The target was a TNFR-Cys domain-containing protein from Nannospalax galili.

Target sequence: MSATPESLSSCRLDEYRSARHCCKLCPAGEHVGESCVSPHTQGECAKCEPGTFTKSANGLDSCLLCSTCGDDQEMMAECTATRDRICQCRKGHFYHDPESSEICRQCTKCPPETSVLQECSSTADTVCSSAAP

Starting nanobody, numbered sequentially like the target: QVQLVESGGGLVQAGGSLRLSCAASGSISNAMQLGWYRQAPGKQRELVAAITESRRRAYADSVKGRFTLSRDNAKNTVYLQMNSLKPEDTAVYYCNVRLLGQYWGQGTQVTVSS

Co-folded model of the target and the binder:
């Protein structure tokens, strides 16, 4: 068995690269406080500050910012140290492509000559029949 | 292995606007979060805005409604549009990419005068 120098780029799957060597990840709900002093060991981990989280093992020097709900959304679950805030579009709206200017769009109202084939849900717009009989 | 280069900082009067850019030299497709931090003299670095894995935007309360985070996939670039700037927004702004570890840019100075 020959040891590979720690400074090489091949960290193990449960490790991250610090400035000098590979370190074991910190658990969910925590971040790196001090990186490891020896290769393949865990450094000091610290709990996420309020308003931040990590949902998985990581090598971050601070936790991720909790998402905020937009004006067209309502909160379904609070952010915790291990889980981001969960937001859902308010009634009458559905989730749309996040690359658009509006993440929640107002549900379509079917025209009078048509009927509702599928009701609007939080993830899909109303589907209307064609106007023809 | 990812290099981050910020640009767009400068001096602006209160109420003005600036647009910061962060160009990444390598793949950031697996990032847990990408965004911007800032550090004012004598203060700790704080998160300003980020795009999460789920592509949601998260903003610090102090900038919500004034700052807008966006990305240009073709240019592998992240932007921070800063409107209605206040003197308390004065800081060095850093681009950050969080993978299993993390990468930082060198920072760009933003100074807001009254």
């Amino acid at each position: 068995m020959s040891a590979t120098p720690e400074s090489l780029s091949s960290c193990r799957l449960d490790e991250y690269r610090s400035a000098r060597h590979c370190c074991k990840l910190c658990p969910a709900g925590e971040h790196v406080g001090e990186s490891c002093v020896s290769p393949h060991t865990q450094g000091e981990c610290a709990k996420c500050e309020p308003g931040t989280f990590t949902k998985s093992a990581n090598g971050l020097d601070s936790c991720l910012l909790c998402s905020t709900c937009g004006d067209d959304q309502e909160m379904m679950a609070e952010c915790t140290a291990t889980r981001d805030r969960i937001c859902q579009c308010r009634k009458g709206h559905f989730y749309h492509d996040p690359e658009s200017s509006e993440i929640c769009r107002q549900c379509t109202k079917c025209p009078p000559e048509t009927s509702v084939l599928q009701e609007c849900s939080s993830t899909a717009d109303t589907v209307c029949s064609s106007a023809a009989p | 292995q990812v290099q981050l280069v910020e640009s767009g900082g400068g001096l602006v009067q209160a109420g003005g606007s600036l647009r910061l850019s962060c160009a990444a030299s390598g793949s950031i497709s697996n990032a847990m979060q990408l965004g911007w931090y800032r550090q004012a003299p004598g203060k700790q670095r704080e998160l300003v805005a980020a795009i999460t894995e789920s592509r949601r935007r998260a903003y610090a309360d102090s900038v919500k409604g004034r700052f807008t985070l966006s990305r240009d996939n073709a240019k592998n670039t992240v932007y921070l549009q800063m409107n209605s700037l206040k003197p308390e927004d004065t800081a060095v702004y850093y681009c950050n990419v969080r993978l299993l570890g993390q990468y930082w840019g060198q920072g760009t100075q933003v100074t807001v005068s009254s």

All structures and outcomes here were predicted by computation and judged at the binding interface, and none was measured.

The first candidate made the replacement R57H in the nanobody's CDR2. The starting design, which served as the template, had no reliable placement on the target, so Arg57 had no known partners. Against the target, the R57H variant was predicted to perform on par with the template. Trading a long cation for a shorter, mostly neutral ring left the placement just as uncertain, and the template stayed as it was.

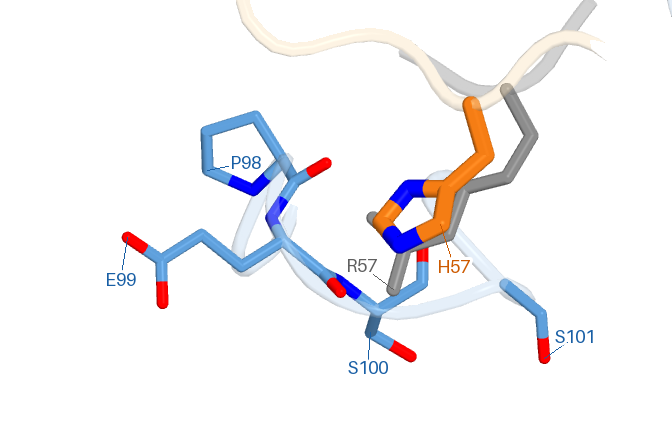
R57H is shown near target Pro98, Glu99, Ser100 and Ser101, with the old side chain in gray, the new one in orange and the target's residues in blue. The close-ups each come from a single predicted structure, whose polar contacts are dashed; the description keeps to bonds found in a majority of the models.

R98L replaced an arginine in CDR3 whose contacts were likewise unknown. With R98L, the binder was expected to grip the target worse. It still lacked a dependable pose, so no contacts could explain the cost of swapping a charge for a branched hydrocarbon. Arg98 was kept.

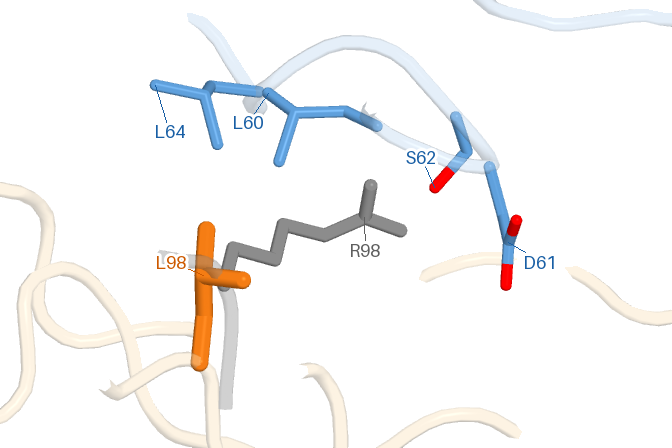
R98L is shown with target Leu60, Asp61, Ser62 and Leu64.

A58N put an amide in place of a CDR2 alanine, again with no assignable contacts. In the prediction, A58N seemed to enhance affinity. The nanobody now settled into a credible pose, in which its Asn58 hydrogen-bonded to the backbone of target Leu65 and rested against Ser67. Backbone groups exposed in a loop offer polar partners that an alanine methyl cannot use, so the amide probably supplied an anchor. This candidate became the template.

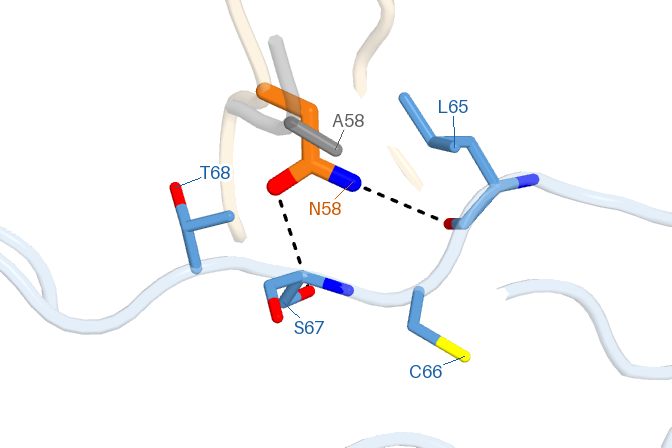
A58N is shown with target Leu65, Cys66, Ser67 and Thr68.

Q102Y altered CDR3, where Gln102 lay against target Leu60 and Asp61 and hydrogen-bonded to the Asp61 backbone. Next to the template, the Q102Y variant was predicted to bind the target worse. Its pose became uncertain. A rigid aromatic ring may have been too bulky to approach the backbone as the flexible glutamine had, and the replacement was dropped.

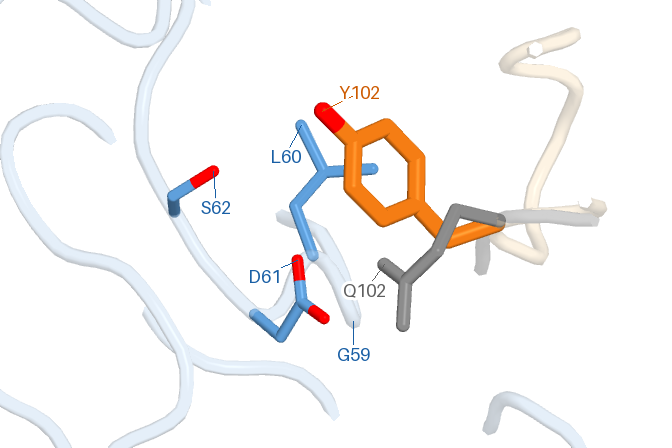
Q102Y, laid onto the template's pose, is shown with target Gly59, Leu60, Asp61 and Ser62.

M32E and R55H came together. Met32 in CDR1 had leaned on the target's Asn58, while Arg55 in CDR2 only grazed target Glu99 and Glu102. The double variant was computed to perform far worse than the template, and it could not be placed with confidence. It both charged a nonpolar position and removed a cation near acidic target residues. Either change could have hurt, and neither was kept.

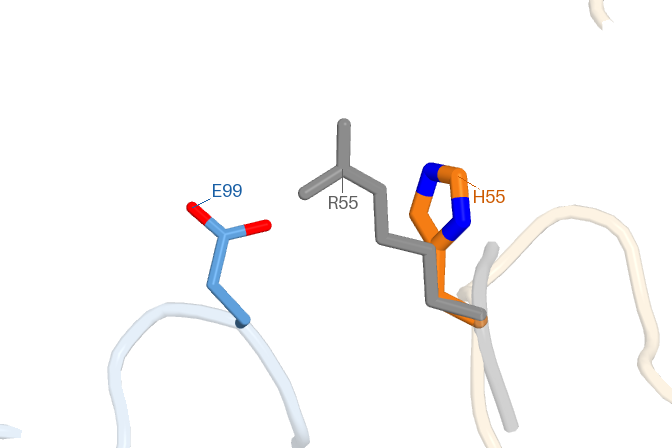
R55H, laid onto the template's pose, is shown with target Glu99.

N58L replaced the binder's asparagine that bonded to the target's Leu65 backbone and touched Ser67. With N58L, the binder was predicted to grip the target about the same. Leu58 packed against target Leu65 and binder Met32 reached target Leu64, while binder Arg56 and Arg57 lost touch with target Ser67 and Glu102, respectively. New hydrophobic packing apparently made up for the lost interactions. The template retained Asn58.

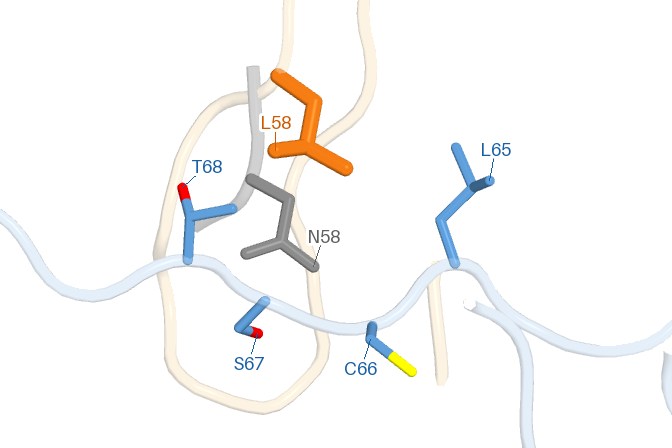
N58L is shown with target Leu65, Cys66, Ser67 and Thr68.

R98Q changed an arginine that, in this template, lay against target Leu60 and Leu64 and hydrogen-bonded to both the backbone and side chain of Ser62. R98Q seemed to diminish predicted affinity sharply, and no trustworthy pose remained. Glutamine is shorter and uncharged, and perhaps could not reproduce those contacts, although without a pose that was only a guess. The template was unchanged.

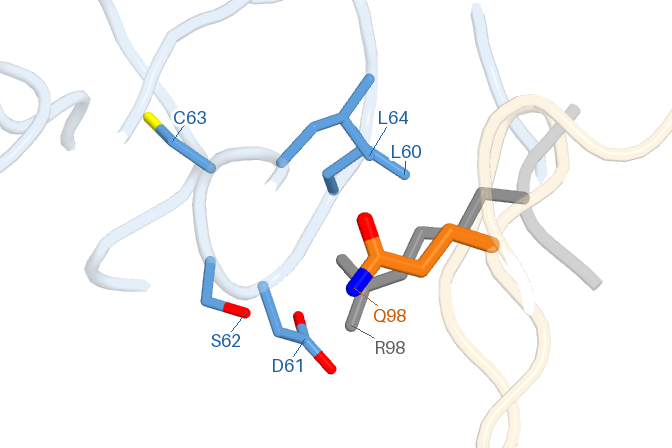
R98Q is shown with target Leu60, Asp61, Ser62, Cys63 and Leu64.

The next candidate combined N58T with Q102Y. Binder Asn58 had engaged the target's Leu65 backbone and Ser67, and Gln102 had engaged Leu60 and Asp61. Next to the template, this variant was expected to bind far worse, and its placement was unreliable. Q102Y alone had carried a smaller penalty, which suggested that threonine added to the damage, perhaps because its short, branched side chain could not reach the target's backbone. Both replacements were discarded.

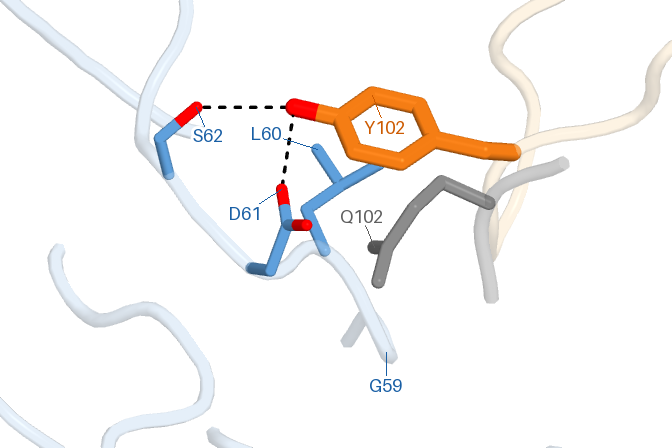
Q102Y is shown with target Gly59, Leu60, Asp61 and Ser62.

R56N and R98A removed a pair of arginines at once. Arg56 in CDR2 had rested on target Ser67 and Cys87, while Arg98 had contacted Leu60, Ser62 and Leu64. Against the target, the variant was predicted to perform better than the template. Asn56 stayed against Ser67, and Ala98 only brushed the leucines. Elsewhere, binder Met32 met target Leu60, Arg55 packed against Pro98, and Arg57 left Glu102 and bonded to the Pro98 backbone.

Smaller side chains may have let the loops seat differently, but neither replacement could be credited alone. The result did show that Arg98's hydrogen bonds were dispensable in this combination, so the earlier losses with leucine and glutamine need not have reflected a requirement for arginine. This candidate became the template.

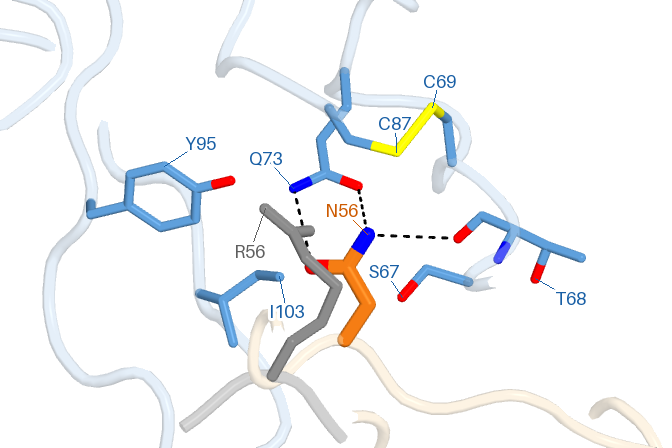
R56N is shown with target Ser67, Thr68, Cys69, Gln73, Cys87, Tyr95 and Ile103.

Q33V and L100V introduced valines into CDR1 and CDR3. Gln33 had touched target Leu64 and hydrogen-bonded to the Leu65 backbone, while Leu100 had packed against target Leu25 and formed a backbone-to-backbone hydrogen bond with Gly59. With both replacements, the binder was modelled to grip the target far worse, and it lost its defined pose. Valine lacks glutamine's amide and leucine's reach, so either site could have suffered. The pair was not carried forward.

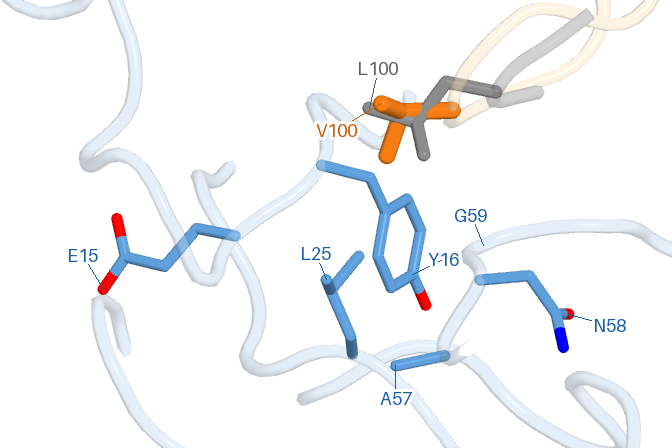
L100V is shown with target Glu15, Tyr16, Leu25, Ala57, Asn58 and Gly59.

N56D and N58G both changed CDR2. Binder Asn56 and Asn58 had each touched target Ser67, and Asn58 was by now bonded to the backbone of Cys66 and Thr68. Together, the replacements seemed to diminish predicted affinity. Asp56 and Gly58 made only glancing contact. Binder Tyr37 gained a hydrogen bond to target Ser62, Ala50 met Leu65, and Arg57 paired backbones with Thr68, but this evidently did not compensate. Losing the amide at 58 was a plausible cause, though the new charge at 56 could also have mattered. Both asparagines stayed.

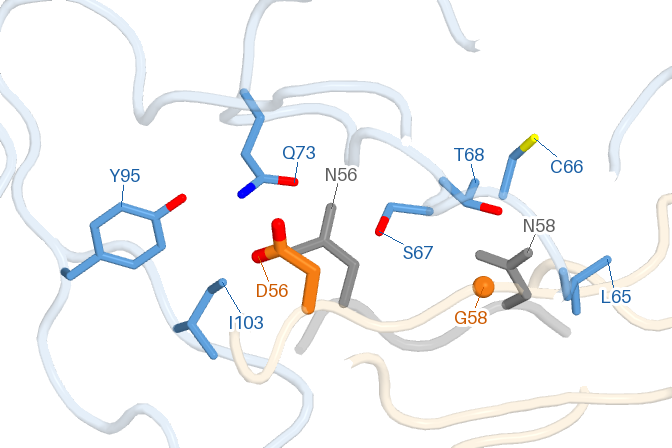
N56D and N58G are shown with target Leu65, Cys66, Ser67, Thr68, Gln73, Tyr95 and Ile103.

Q102L replaced the glutamine that touched target Leu60 and bonded to the Asp61 backbone. Next to the template, the Q102L variant was computed to bind worse. Leu102 preserved the packing but could not form the hydrogen bond. Binder Thr52 gained a bond to target Asp84, and Arg55 both bonded to and packed against Tyr95, yet the balance remained unfavorable. Packing on Leu60 was apparently not enough at this position, and Gln102 was retained.

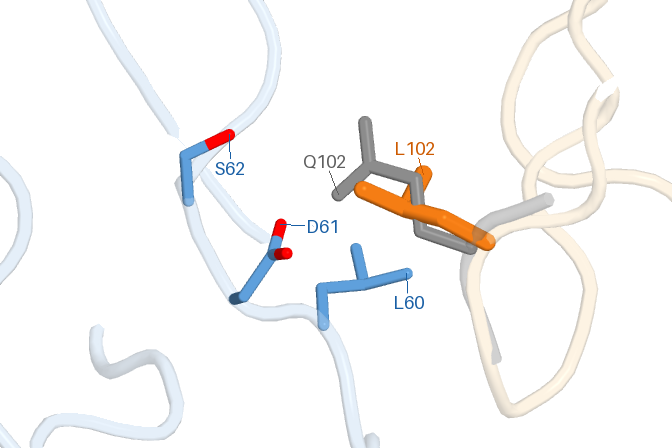
Q102L is shown with target Leu60, Asp61 and Ser62.

Q33V then appeared alone, replacing the glutamine that contacted target Leu64 and the Leu65 backbone. The variant was predicted to perform worse than the template and was set aside. Val33 still packed against Leu64, so the missing hydrogen bond was the likely cost. The penalty was milder than when L100V had accompanied it, implying that shortening the binder's Leu100 had done harm too.

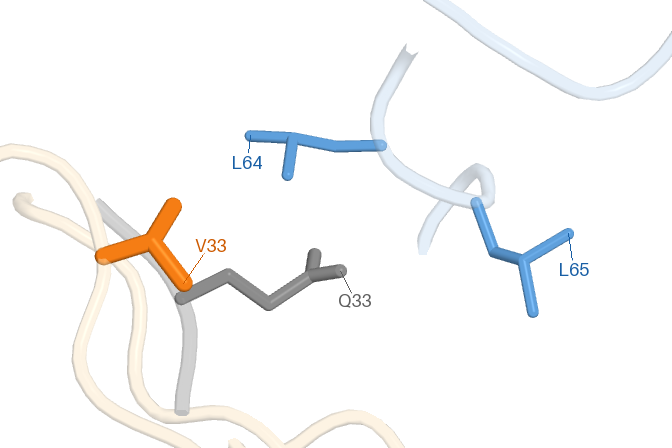
Q33V is shown with target Leu64 and Leu65.

M32L changed the CDR1 methionine, which in this template lay against target Leu60. With M32L, the binder was expected to grip the target better. Leu32 packed against target Leu64 instead, while binder Arg57 lost its bond to the Pro98 backbone and framework Arg71 lost contact with Glu99. Leucine is less flexible than methionine and may have fitted this hydrophobic patch more snugly, though the contacts alone did not explain the gain. This candidate became the template.

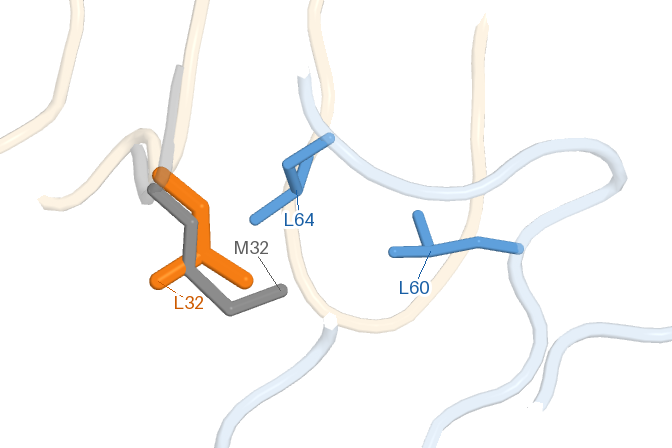
M32L is shown with target Leu60 and Leu64.

N58H replaced a binder asparagine that now bonded to the backbone of target Cys66 and Thr68 and to the Thr68 side chain, while also touching Ser67. In the model, N58H seemed to diminish affinity. His58 merely packed against Leu65, and binder Asn56 lost Ser67, although Arg57 gained a bond to the target's Glu99 backbone. The ring probably could not match the amide's geometry. Leucine had broken even with similar packing, but in an earlier template where asparagine was less extensively bonded. Asn58 remained.

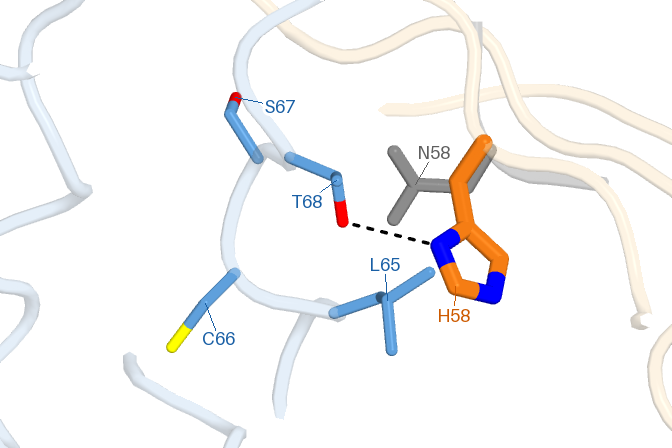
N58H is shown with target Leu65, Cys66, Ser67 and Thr68.

Q102S shortened a glutamine that at this stage touched target Leu60 and bonded to the Asp61 backbone and to both the backbone and side chain of Ser62. Next to the template, the Q102S variant was predicted to bind better. Ser102 gave up Leu60 and Ser62 but sat against Asp61, hydrogen-bonding to its backbone and its side chain. A small hydroxyl-bearing residue seemed to suit this acidic spot, consistent with the losses for bulky tyrosine and nonpolar leucine. Ser102 entered the template.

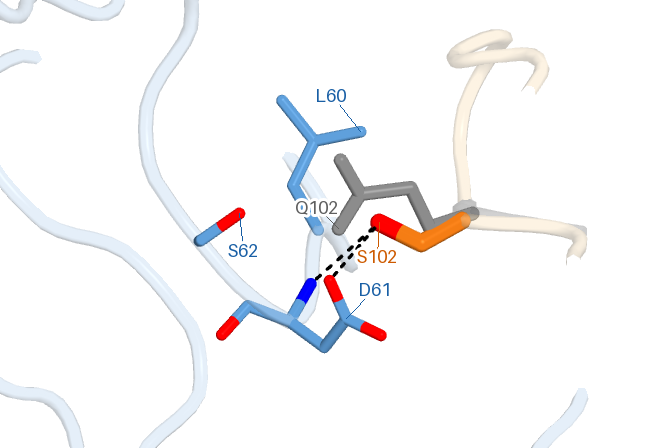
Q102S is shown with target Leu60, Asp61 and Ser62.

L100F enlarged the CDR3 leucine that packed against target Tyr16 and Leu25 and paired its backbone with Gly59. Against the target, the L100F variant was computed to perform far worse than the template. Phe100 only skimmed Gly59 and Leu60, and both the packing and the backbone bond were gone. The ring was probably too large for the site. Together with the valine result, this suggested a close fit for leucine, which was kept.

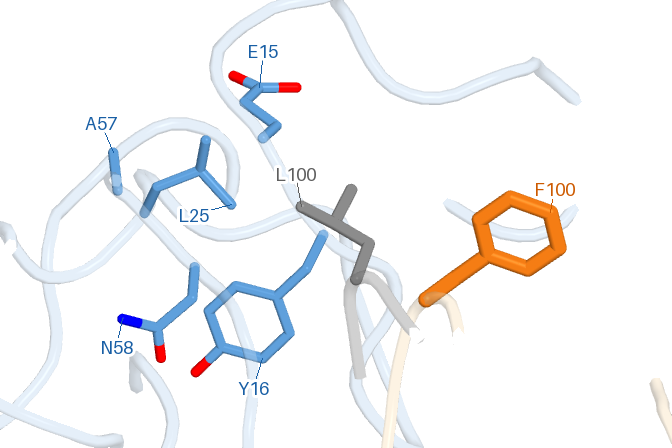
L100F is shown with target Glu15, Tyr16, Leu25, Ala57 and Asn58.

The best design overall carried M32L, R56N, A58N, R98A and Q102S. It was predicted to bind far better than the starting nanobody, with a confidently modelled interface.

Final sequence: QVQLVESGGGLVQAGGSLRLSCAASGSISNALQLGWYRQAPGKQRELVAAITESRNRNYADSVKGRFTLSRDNAKNTVYLQMNSLKPEDTAVYYCNVALLGSYWGQGTQVTVSS

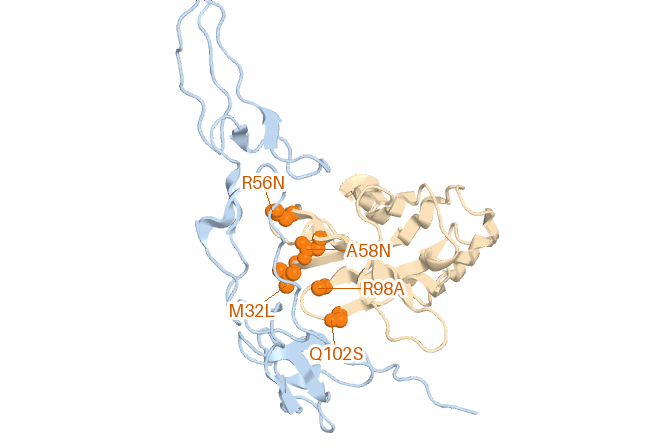
The whole final complex is shown with the target in pale blue, the binder in pale orange and the side chains that differ from the start as orange spheres.

Taken together, the predictions favored a binder that followed the target's loop from Gly59 to Thr68, offering polar groups to its backbone and aliphatic side chains to its leucines. Binder Asn58 supplied an amide for target Cys66 and Thr68, and Gln33 supplied one for the Leu65 backbone. Leucine suited binder position 32, against target Leu64, and position 100, against Tyr16 and Leu25. Position 102 favored a small hydrogen-bonding residue facing target Asp61. Asn56, which finally bonded to target Thr68 and Gln73, and the small Ala98 were supported only as a pair.

The final model also placed binder Thr52 and Ser54 in hydrogen bonds with target Ser67, and Trp104 with Asp61. Salt bridges joined binder Arg55 and Arg71 to target Glu99, and binder Glu53 to target Lys55, though none of these was tested in isolation. The predictions argued against aromatic rings at binder positions 58, 100 and 102, against purely nonpolar side chains at 33 and 102, against shortening Leu100, and against leucine or glutamine at 98.